Researcher: The starting design is an 88-residue minibinder against a vWA domain-containing protein from Streptomyces. How does it sit?

Target: MGDPSRGVVLPVYVAADESSSMQPYTHDLNMGLAALHAALLGEPMAASKVRMAVVGFADMPVLRLPLTDLRDVEALPELQPMGMTCYGTLFDFLREQIPHDVVSLRAESLRVVRPVVFFMTDGMPTDDWQPAYRRLTDRQALPAAPHIIACGIGGADASVVADIASVPEFGFIARETVDLGSAIGRFFSSLTRSVVASATSIAAGIPELVVERPEGFRLAIDEV

Starting binder: MSDNPDDLDNDDLDWVQLVAQMVIDYLRRARRGELSLDERVERLGTILKGYKKFKDKMDPELKAEIEELAEEYERLKEERDRRRGRRR

Predicted starting complex, target first:
């Protein structure tokens, strides 16, 4: 019988919209990432249970940070908004990347729980994304299909955000009264608290994904 | 054990299926010329790590396919090393 104390990790993928409409908010994006990194480092128990990747997406996804232990990273790479808003290329990228990461972690004798994607967008997709979404989320075809938390800001469509969320309670849309820079900050604050809470649940021995609604957001499904 | 959206437990993961899917994806992309030398080495390396971990659960056809890829992996690593040594 093996040692039941093997480390348990949650793979977290931060998928952030890097389309050109986000260019005026480059500073807000990168401050949010820096704050996330600093906050996780301030929670050593949580940091030990998390492996995080950062994927910027526009025309094509860019793996800005490969899945890693943030304690091993001095500074997160910066997002560089440019291009169109394509969801399908992101979803196909994740469909391939997630199995590689999960198998690699398991080969290191880590227990790997179901990955989670935090998806944030400010616009309407410009591509036919639904086939790639189905490939990513079909648990029969992809055993490591992730939970997806979807957050829409700015011009994002509530019905699209609700469809992308893996369940209705994971889809959020910013209230019109929250400016876009503030919405970005609140997304990253919510992501940070959710990851810390989920890591704490893992450390308690009964892993449960804890999702905290961003301040000033509402459920996307309620707007549809 | 149910499909609860708040449940992080992945006891239902089929690791053999994940490795098999990685093989399918690798072959498709490599045949289309979509992978650089470094990417091919990285992808095959991960497949072989999964193989080492789970091979006792794999059928003979999948094992044979991965064993052929192991030979390719070694050739590609040697080619990568030659390219890096040549630049030094």

Modeller: All structures and binding changes here are a model's predictions, not measurements. The binder's first helix lays W15, L18, V19 and M22 across target P99, H100, V102, V103, R106 and the P143–A144 loop. Its second helix meets the same target helix, while binder D25 and R29 pair with target R95 and E96.

Researcher: What does the first step, L8E, do?

Modeller: It is predicted to stabilize the complex and becomes the incumbent. This loop leucine rests on target V113, whereas glutamate has no lasting partner. The pose shifts, bringing binder W15 against target V112 and binder L18 against target V103, so the benefit may be indirect.

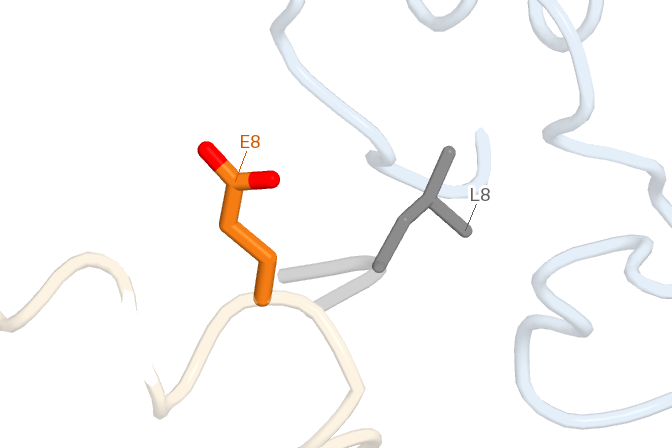
L8E, with the old binder laid onto the new pose: old side chain gray, new orange, and no target residue (blue in close-ups) near enough to draw. Each close-up shows one of several predicted models, with close polar atoms joined by dashes; the description keeps to bonds found in a majority of the models.

Researcher: And L18Y, in the first helix?

Modeller: That is predicted to be severely damaging. Leucine nestles against target P99, V103 and A144; with tyrosine, no reliable binding arrangement emerges. The larger, hydroxyl-bearing ring may not fit.

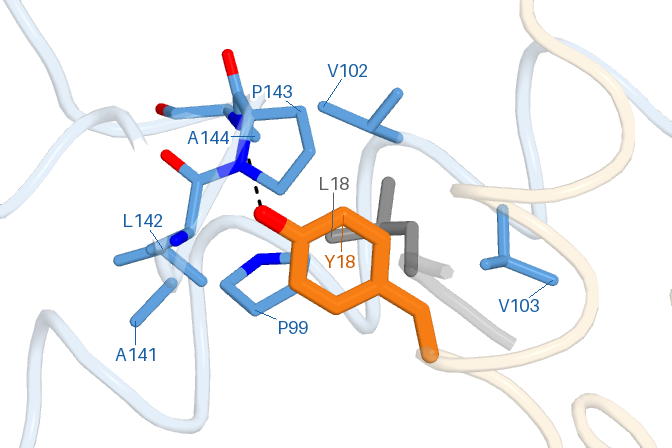
L18Y with target P99, V103, P143 and A144.

Researcher: What about L13A with G50L?

Modeller: The pair is predicted to destabilize the complex greatly, leaving its pose uncertain. Loop residue L13 lies on target A144, and second-helix G50 grazes target V103. Lost packing, crowding or both could be responsible.

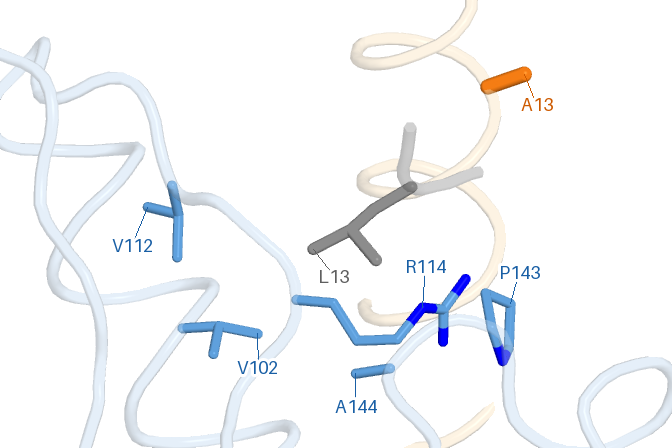
L13A laid onto the earlier pose, with target V112, P143 and A144.

Researcher: Next come M22L and F54D.

Modeller: Together they are predicted to be advantageous, and both carry forward. Leucine keeps methionine's contacts with target P99, H100 and V103. In the second helix, aspartate replaces phenylalanine's packing on target R106 with a salt bridge. That charge pairing plausibly helps, though neither substitution appears alone.

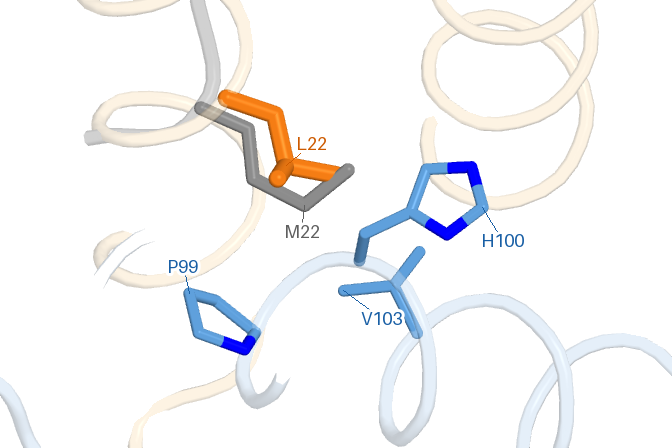
M22L with target P99, H100 and V103.

Researcher: How do M1H and R43Q fare?

Modeller: They are predicted to destabilize the complex sharply. Neither residue at the binder's tip holds a steady target contact. Second-helix R43, however, forms a salt bridge with target E96 in the incumbent, while neutral glutamine rests on target H100 instead. The lost bridge is the likelier cause.

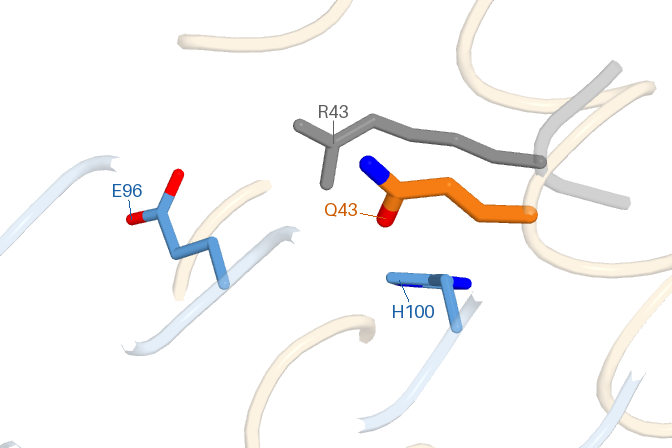
R43Q with target E96 and H100.

Researcher: What happens with L18E?

Modeller: It is predicted to be highly damaging. Glutamate keeps leucine's contacts with target P143 and A144 and hydrogen-bonds to the A144 backbone, but leaves target P99. Given tyrosine's result too, this spot seems to prefer a nonpolar side chain of moderate size.

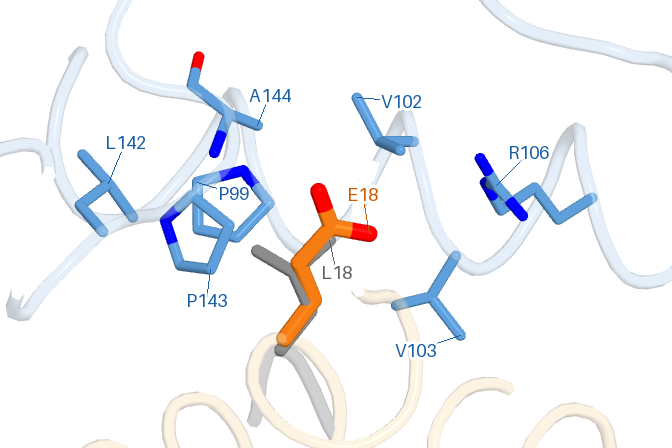
L18E with target P99, P143 and A144.

Researcher: And R28K, further along that helix?

Modeller: It is predicted to be tolerated without a gain, so the incumbent stays. Arginine sits near the like-charged target R95, and lysine has no regular partner. Relieving that proximity apparently matters little.

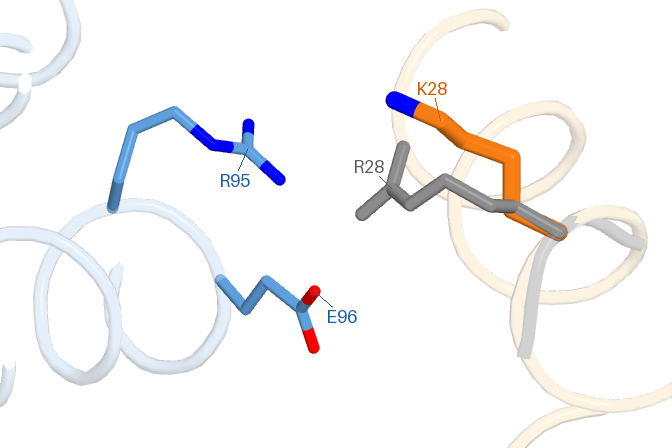
R28K with target R95 and E96.

Researcher: What of R43F with K57N?

Modeller: This step is predicted to destabilize the complex heavily. Asparagine removes a second-helix positive charge near target R106 and makes no stable contact. Phenylalanine lies against target H100, giving up arginine's bridge to E96. Again, that loss is the suspect.

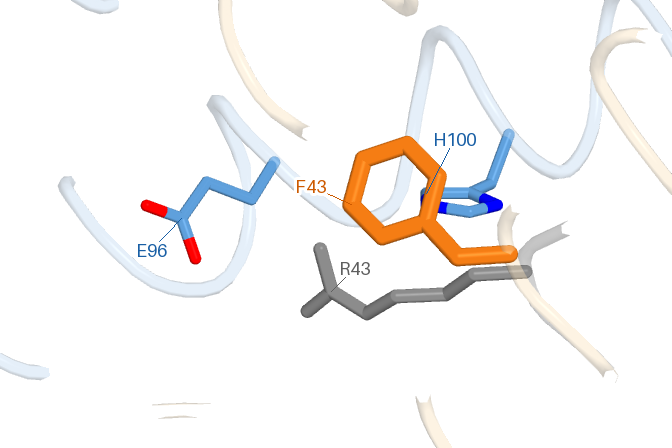
R43F with target E96 and H100.

Researcher: Now N4D and W15Y?

Modeller: They are predicted to stabilize the complex, making a new incumbent. Loop position 4 has no persistent target contact either way. Tyrosine retains tryptophan's packing on target V102 and R106, and trades packing on V112 for a hydrogen bond to its backbone. Binder N10 and D12 also engage target R111, as binder D11 lets go.

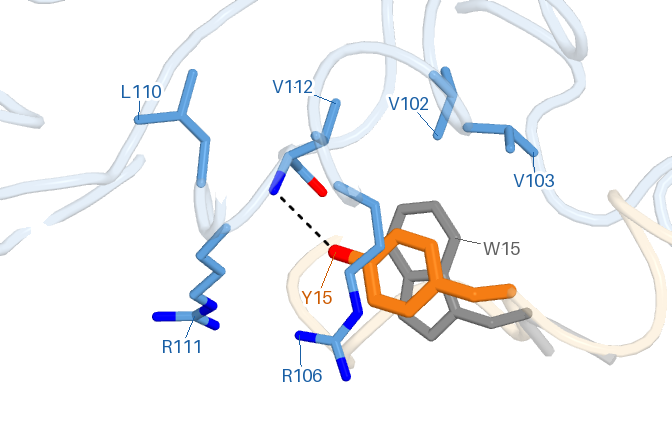
W15Y with target V102, R106, R111 and V112.

Researcher: What do Q17E and D54N do?

Modeller: Jointly, they are predicted to be very damaging. In the first helix, glutamate still touches target P143 but lacks glutamine's amide to donate a hydrogen bond to the target Q140 backbone. Asparagine forfeits aspartate's salt bridge with target R106. Either loss could matter.

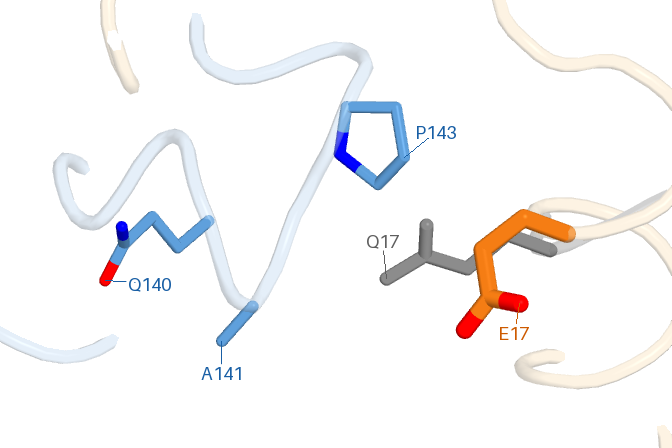
Q17E with target Q140, A141 and P143.

Researcher: And D3R?

Modeller: The charge reversal is predicted to be neutral and is not kept. Neither side chain settles on the target from this loop position.

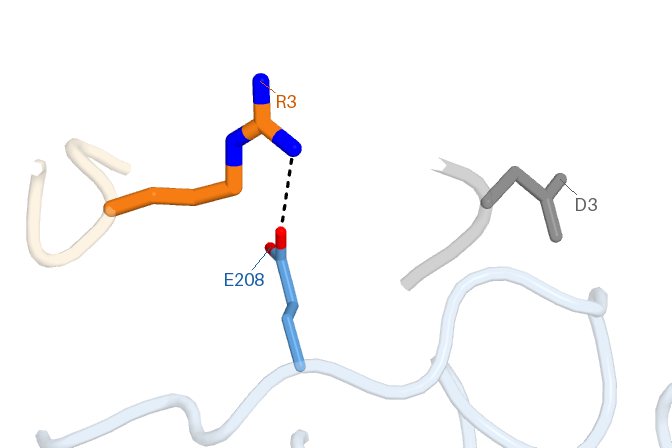
D3R with target E208, the old binder laid onto the new pose.

Researcher: How about M1F with R43E?

Modeller: The combination is predicted to destabilize the complex. Methionine brushes target P207, whereas phenylalanine rests on target E169. Glutamate lies on target H100 and cannot replace arginine's bridge to E96. Why reversing this charge costs less than the earlier steps that neutralize it is unclear.

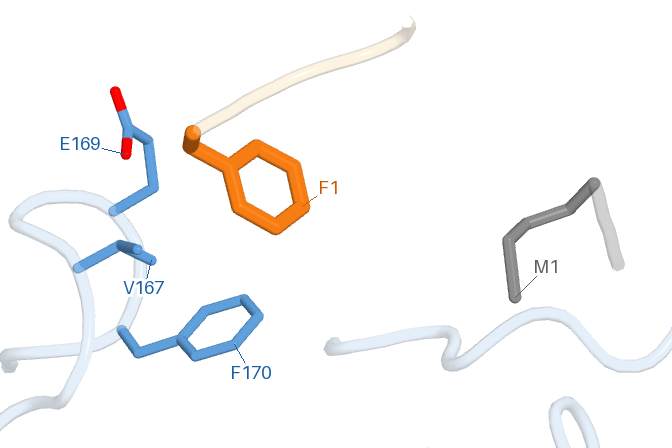
M1F with target V167, E169 and F170, the old binder laid onto the new pose.

Researcher: What follows from D14N and G50A?

Modeller: They are predicted to be damaging. Loop position 14 stays against target P143, and alanine, like glycine, only skims target V103, now A107 too. These contacts explain little, although elsewhere binder L18 leaves target P99 and binder N10 loses its backbone hydrogen bond to target R111.

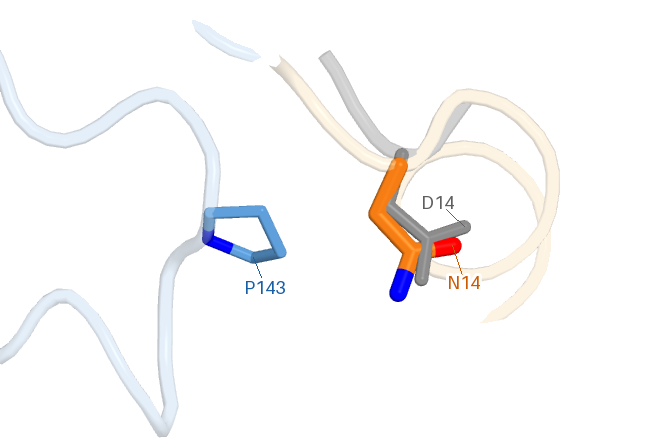
D14N with target P143.

Researcher: And Y15W, restoring tryptophan?

Modeller: On its own, it is predicted to destabilize the complex. Tryptophan packs against target V102, R106 and V112 without the backbone hydrogen bond, and binder N10 and L13 lose contacts with target R111 and V112. This supports a contribution from tyrosine itself, probably through its hydroxyl.

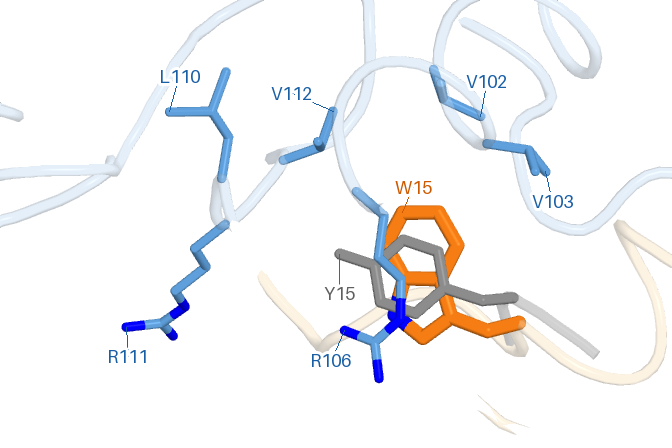
Y15W with target V102, R106, R111 and V112.

Researcher: What about E42R, in the second helix?

Modeller: It is predicted to be tolerated but no better, leaving the incumbent in place. Glutamate leans on target H100 and arginine hardly reaches it, suggesting a dispensable contact.

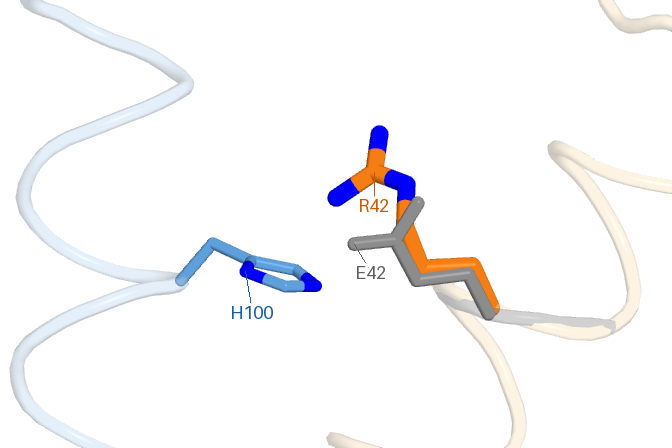
E42R with target H100.

Researcher: Which design comes out best?

Modeller: The one carrying N4D, L8E, W15Y, M22L and F54D. It is predicted to be far more advantageous than the start, with a confidently modelled interface.

Final binder: MSDDPDDEDNDDLDYVQLVAQLVIDYLRRARRGELSLDERVERLGTILKGYKKDKDKMDPELKAEIEELAEEYERLKEERDRRRGRRR

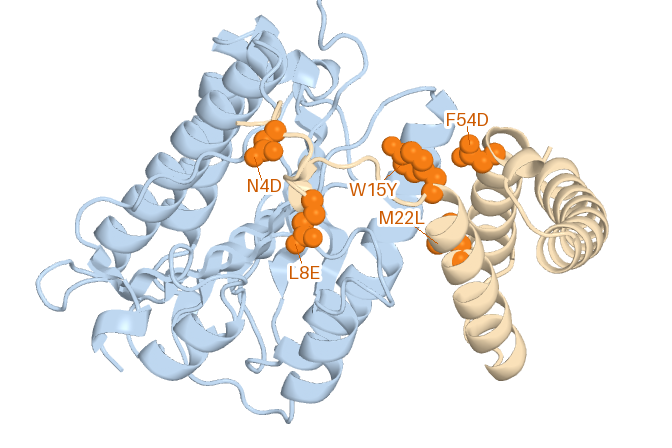
The final complex, target pale blue and binder pale orange, with side chains that differ from the start as orange spheres.

Researcher: So what does this target want?

Modeller: The predictions favor aliphatic side chains at binder 18, 19 and 22 over the target patch around P99 and V103, with tyrosine at 15 bonding to the target V112 backbone. Around these, they favor binder R43 opposite target E96, binder D54 opposite target R106, and a hydrogen-bond donor at 17, though that evidence comes from paired substitutions. They argue against tyrosine or glutamate at 18 and, more tentatively, against enlarging G50 or trimming L13. Binder positions 3, 28 and 42 appear more forgiving.